Student: The target is an avidin family protein from Paraburkholderia caballeronis: MKHDRLIAALVACACHASAGFAQTASALTKDELQRMLPGTTVVSTGIGGASHHWTNDAGGTFTATSDEMGRGRSSTAQGGWHVSDDGKYCVHVDWKRYTEDWCAPVVQTADGKYTLVQGGSAGAPTQIEISR

The starting nanobody, numbered sequentially along its chain, is: QVQLQESGGGLVQPGGSLRLSCAASGSVSSIIIYGWYRQAPGKQRELVAAISSDRITKYADSVKGRFTISRDNAKNTVYLQMNSLKPEDTAVYYCTAQQGYSPIIYWGQGTQVTVSS

A model of the two together, with the target as the first chain:
């Protein structure tokens, strides 16, 4: 994973430490997240080209799609998102055999997209892109 | 909630074999995909092999025919059998695990494999 040991890279922008200097962009505030997230598309990349994606509907819900190892096999699940009082993007997805549940701070990357930084709850993804 | 512990790395001659093992502990019942990645000095980390819960596999082209990934779901353990090893296989090998269809990926600390005469 070419950008993930750098974590921030590998959260798409070559950074690894939550307070590292490669992470100079500040995390978005609660109000900024609430304005930015509605309508954005989220893509998370997993092992072997697996991916999870959804669109943050303004009403706080979505249908998530998971493509196992990039092979066209997919499943869907119902999920929701919100912004926490301390300014984190929070996600819950009811997969058939597993509940995904995490919150994490968000930063804007140099290409104008967004990603997660360390400082979130255990289990927040390390390779995720949020964009329009 | 998932910890990964690799073993089986070491020094081996060209043409030799090694078997890597990775034991998963913690919240292991939801693991769908295991993987092995490697990183040589000065290079980017690359996928070596991945295996799904249904034992569907994927391999990097550079290792096809020489490496075999397998898993023992009763022991929550993934293996990488590495045959016909070459100096270019020298790297730190990382075990990875992915829970469910979540983007959450857990990583081991890595084990060194050195192929040298």

Tutor: All structures and binding outcomes here are computed predictions, not measurements.

Student: In the first step, does the nanobody's I56K, P103R variant bind less or more avidly than the start?

Tutor: About equally, as predicted, so neither mutation stays. In CDR2, Lys56 gives up isoleucine's packing on target Met69 and Arg71. In CDR3, Arg103 adds a salt bridge to target Glu100 and hydrogen bonds to Ser44 and His52. The pose shifts, and gains may offset losses.

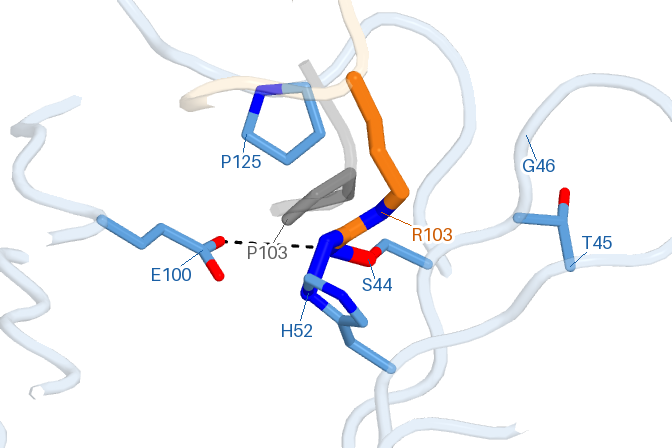
P103R near target Ser44, His52 and Glu100, with the old side chain gray, the new one orange and target residues blue. Throughout, dashed lines are the polar contacts of just the one model drawn; a bond that most other predictions lack is treated as absent in the text.

Student: Could G35A with Y101T weaken the interaction?

Tutor: Yes, it likely does, and no reliable pose emerges. CDR1's Gly35 grazed target Ile47, while CDR3's Tyr101 lay against target His52, Ser66 and Trp95. Crowding or loss of the ring could be responsible.

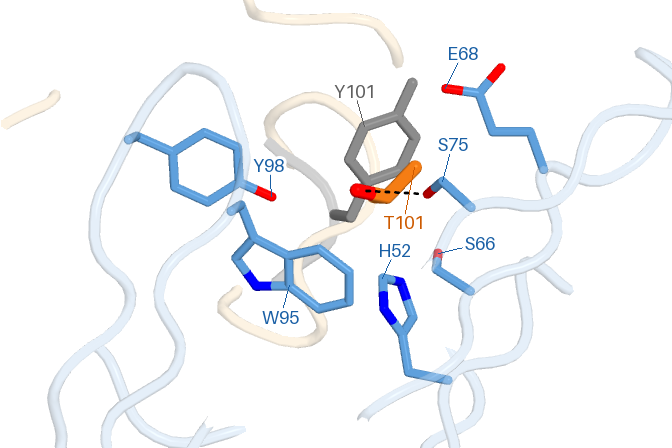
Y101T near target His52, Ser66 and Trp95.

Student: Is binding diminished by S102N in CDR3?

Tutor: No, it is predicted to hold level, so serine stays. Asparagine still touches target Tyr98 but loses the packing on Glu100 and backbone hydrogen bond to His52, which seem dispensable here.

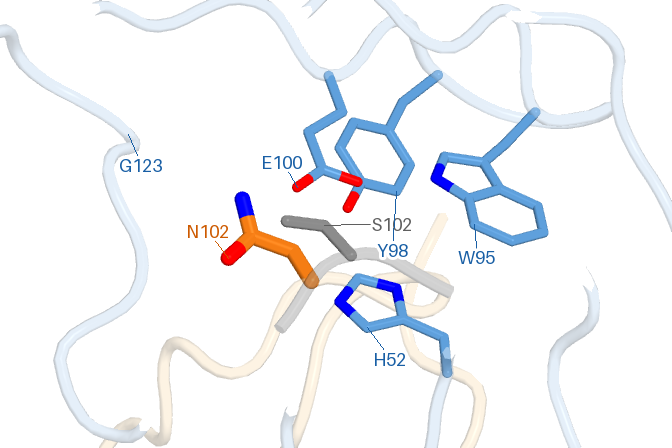
S102N near target His52, Tyr98 and Glu100.

Student: Should G35V with Q99T be considered a gain-of-binding variant?

Tutor: No, it is expected to lose binding, and its placement is uncertain. CDR3's Gln99 rested on target Tyr98. Threonine may not reach, or valine may crowd position 35.

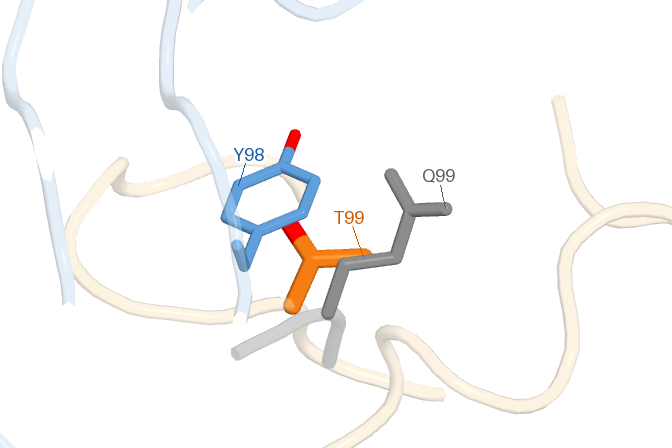
Q99T near target Tyr98, with the variant laid onto the earlier pose.

Student: Is Y106K, in CDR3, worse than the running best?

Tutor: No, they are predicted to be comparable, so tyrosine stays. It only brushed target Gly123, and lysine finds no lasting partner as the pose shifts. There was probably little to lose.

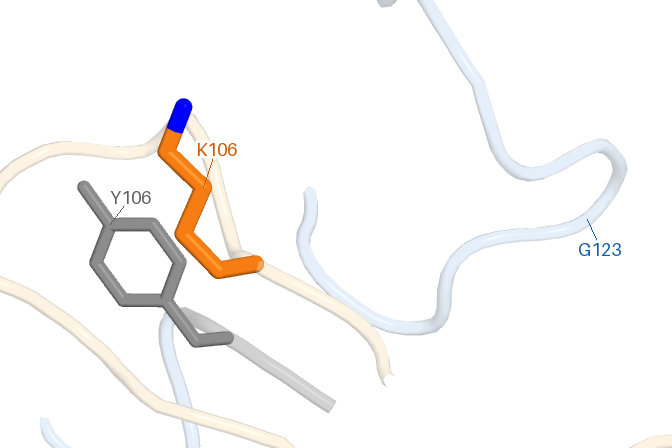
Y106K near target Gly123.

Student: Would I56W be a downgrade?

Tutor: No, a predicted upgrade, and the new running best. Tryptophan meets the same target loop residues, Met69 and Arg71, but its broad ring plausibly covers them better. The pose also shifts, bringing binder Pro103 against target Trp102 and binder Ile104 against target Gln118.

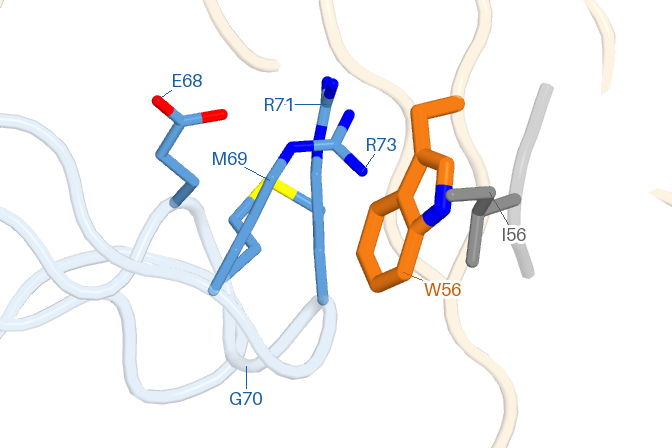
I56W near target Met69 and Arg71.

Student: Does adding I104L, in CDR3, make it bind less or more avidly?

Tutor: More avidly in the model, so we keep it. Isoleucine packed on target Gln118, whereas leucine also reaches Trp102 and Leu116. Branching farther from the backbone seems to suit that hydrophobic patch on the strands.

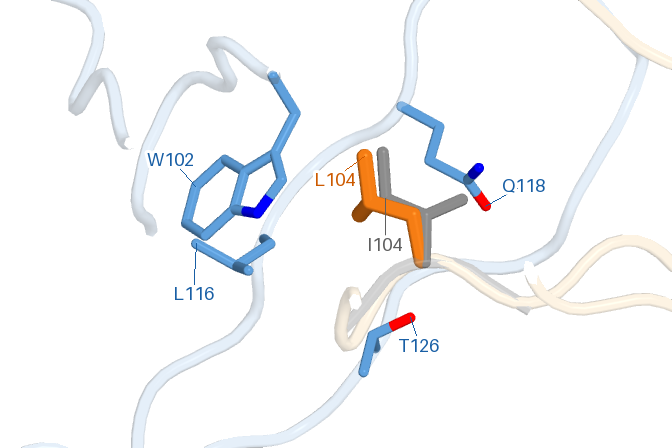
I104L near target Trp102, Leu116 and Gln118, with the old binder laid onto the new pose.

Student: Could D54Q in CDR2 weaken the interaction?

Tutor: Yes, it likely weakens it. Aspartate formed a salt bridge with target Arg71, while neutral glutamine merely skims Glu68 and Arg97. Binder Tyr37 also loses its hydrogen bond to target Gly48. The negative charge probably helps anchor this loop.

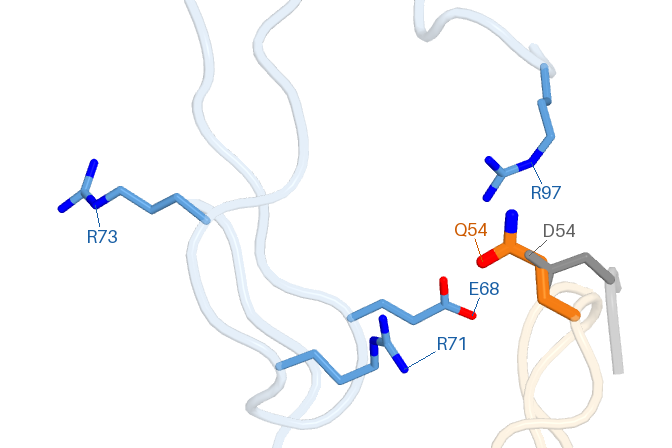
D54Q near target Glu68, Arg71 and Arg97.

Student: Is binding diminished by G35P with S52V?

Tutor: Yes, severely, the prediction says, with no trustworthy pose. CDR2's Ser52 only grazed target Met69 and Arg71, so lost contacts explain little. Every variant replacing binder Gly35 has fared poorly, suggesting little room there, though each carried a second mutation.

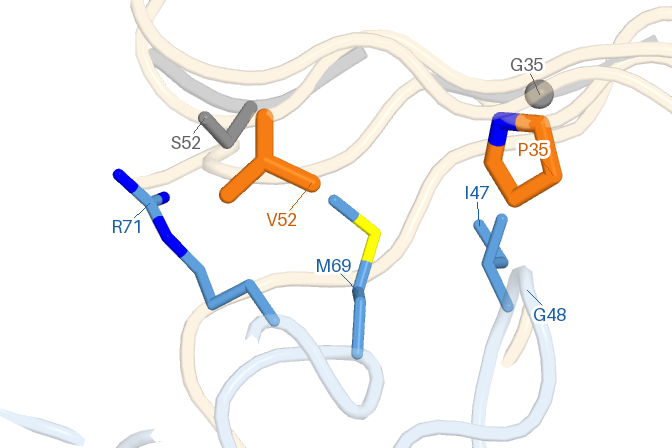
S52V and G35P near target Ile47, Met69 and Arg71, with the variant laid onto the earlier pose.

Student: Is I105H, in CDR3, a gain-of-binding mutation?

Tutor: No, it is predicted to lose binding. Isoleucine nestled against target Gly46 and Ile47, while histidine makes only a backbone hydrogen bond to Gln118. A polar ring appears ill-suited to that nonpolar spot.

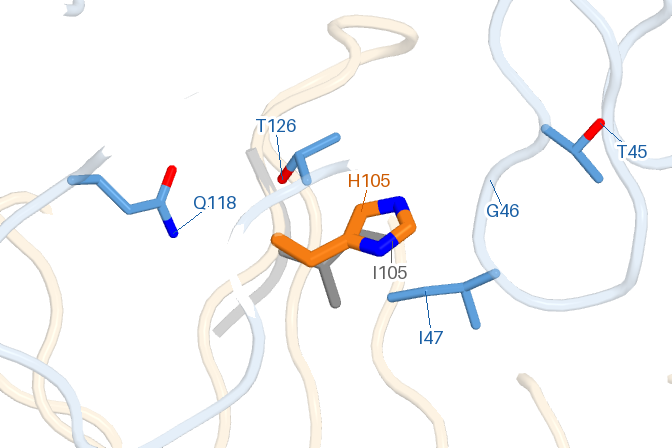
I105H near target Gly46, Ile47 and Gln118.

Student: Is P103I worse than the running best?

Tutor: No, it is computed to be better, and carries forward. In this pose, proline touched target Trp102, Leu116 and Ile128. Isoleucine keeps the first two and adds Ser44, His52 and Trp54, apparently filling an aromatic-lined pocket more fully. Unlike proline, it also has a backbone NH, and its backbone now hydrogen-bonds to target Glu100 instead of Thr126.

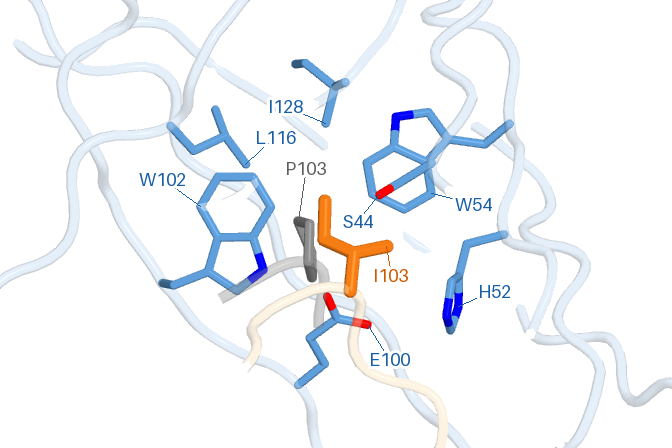
P103I near target His52, Trp54, Trp102 and Leu116.

Student: Should A97V with G100P, both in CDR3, count as a downgrade?

Tutor: No, an expected upgrade, and both stay. Val97, like alanine, scarcely meets target Ile47. Where glycine brushed target Tyr98, Pro100 makes a backbone hydrogen bond to it and packs on Arg97. Binder Tyr106 also gains packing on target Gln118 and Ser121. Proline may stiffen the loop usefully, but neither mutation can take sole credit.

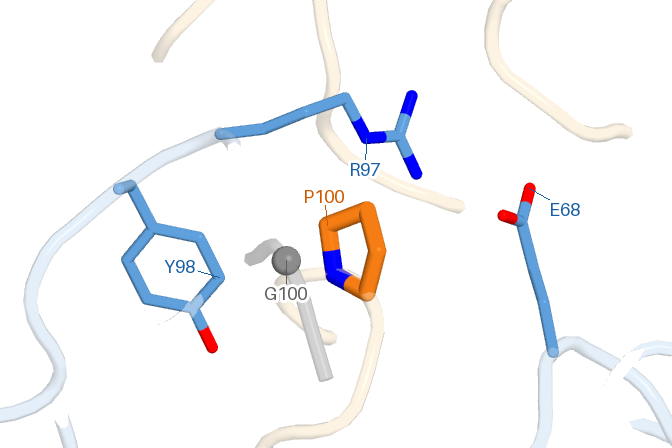
G100P near target Arg97 and Tyr98.

Student: Does K58T with L104F bind less or more avidly?

Tutor: Less avidly, by prediction. In CDR2, Thr58 loses lysine's hydrogen bond to the target's Gly48 backbone. Leu104 now packs only on target Trp102, and phenylalanine adds Leu116, Gln118 and Thr126. Either that fails to repay the lost bond, or the ring is too bulky.

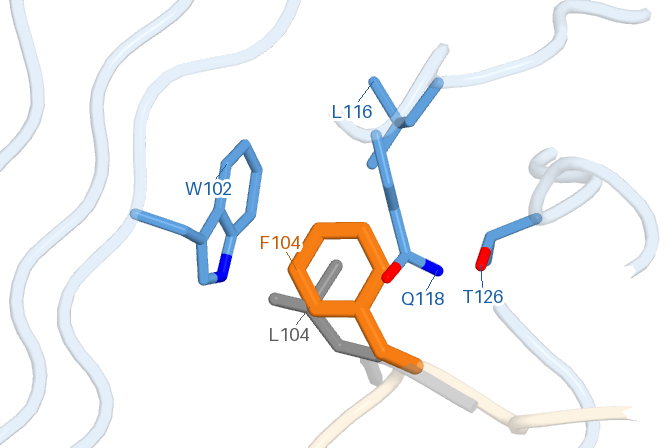
L104F near target Trp102, Leu116, Gln118 and Thr126.

Student: Could I105V weaken the interaction?

Tutor: Unlikely; it should stay similar, so isoleucine remains. Valine loses target Gly46 but keeps the packing on Ile47 and backbone hydrogen bonds to Gln118 and Thr126. Together with the histidine result, this suggests that nonpolar contact with Ile47 is what counts.

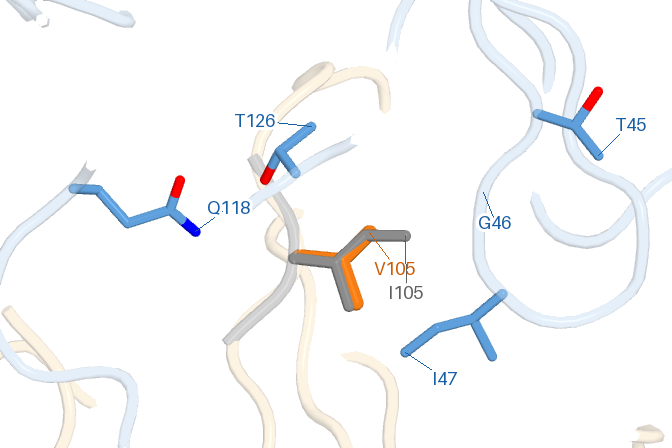
I105V near target Gly46, Ile47, Gln118 and Thr126.

Student: Is binding diminished by I33M in CDR1?

Tutor: Yes, diminished in the model. Isoleucine spanned target Ile47, Glu68 and Met69, and methionine lets go of Ile47. A compact, branched side chain may fit this junction better.

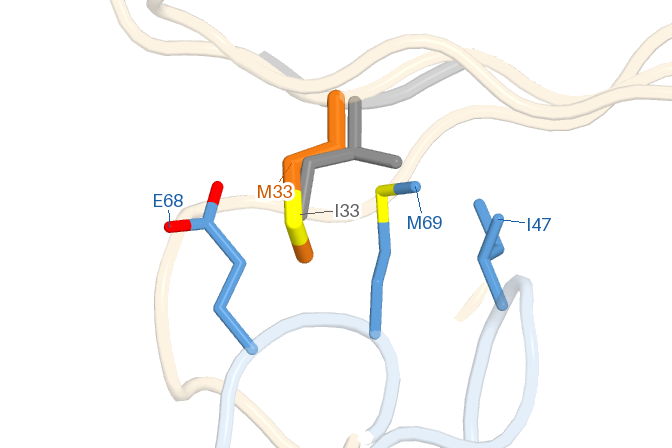
I33M near target Ile47, Glu68 and Met69.

Student: Is I33Y with P100I a gain-of-binding variant?

Tutor: No, the predicted loss is large. Tyr33 keeps target Ile47 and hydrogen-bonds to Glu68 and Arg71, but leaves Met69. Ile100 touches target Tyr98 yet lacks proline's backbone bond to it and the packing on Arg97. Either mutation, or both, could be to blame.

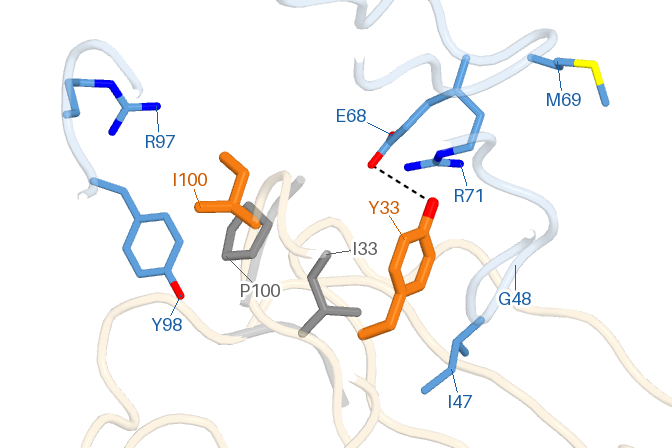
I33Y and P100I near target Ile47, Glu68, Met69, Arg97 and Tyr98.

Student: Is Y101R worse than the running best?

Tutor: No, they are expected to be comparable, so tyrosine stays. Arginine preserves the backbone hydrogen bonds to target His52 and Ser66 and the packing on Ser66, Asp67 and Trp95. It loses Ser75 but bonds to the Ser66 and Arg73 backbones. Its long, flat-tipped side chain seems able to replace the ring.

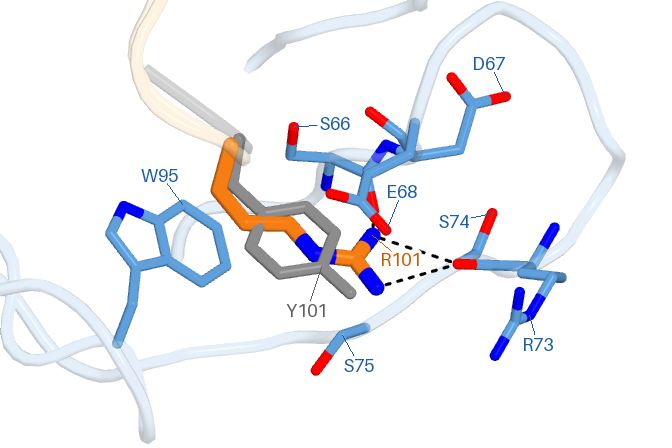
Y101R near target Ser66, Asp67, Arg73 and Trp95.

Student: Which design is best overall?

Tutor: The one carrying I56W, A97V, G100P, P103I and I104L, predicted to bind far better than the start, with a confidently modeled interface: QVQLQESGGGLVQPGGSLRLSCAASGSVSSIIIYGWYRQAPGKQRELVAAISSDRWTKYADSVKGRFTISRDNAKNTVYLQMNSLKPEDTAVYYCTVQQPYSILIYWGQGTQVTVSS

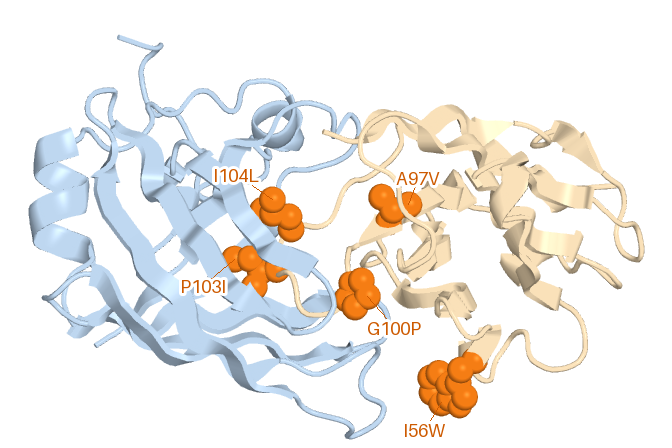
The final complex, with the target pale blue, the binder pale orange and side chains that differ from the start as orange spheres.

Student: What does this target want from a binder?

Tutor: The predictions favor a CDR3 that hydrogen-bonds through its backbone and lays aliphatic side chains on the target's strands: isoleucine at 103 among target His52, Trp54 and Trp102, leucine at 104 against Trp102, and isoleucine or valine at 105 against Ile47. Binder position 101 accepts tyrosine or arginine, and Val97 with Pro100 is favored as a pair.

At the target's Met69 and Arg71 loop, they favor binder Ile33, Trp56 and negatively charged Asp54. They argue against histidine at 105, methionine at 33 and glutamine at 54, and more tentatively against replacing binder Gly35, Lys58 or Pro100. Close nonpolar fit appears to pay more reliably than extra polar contacts.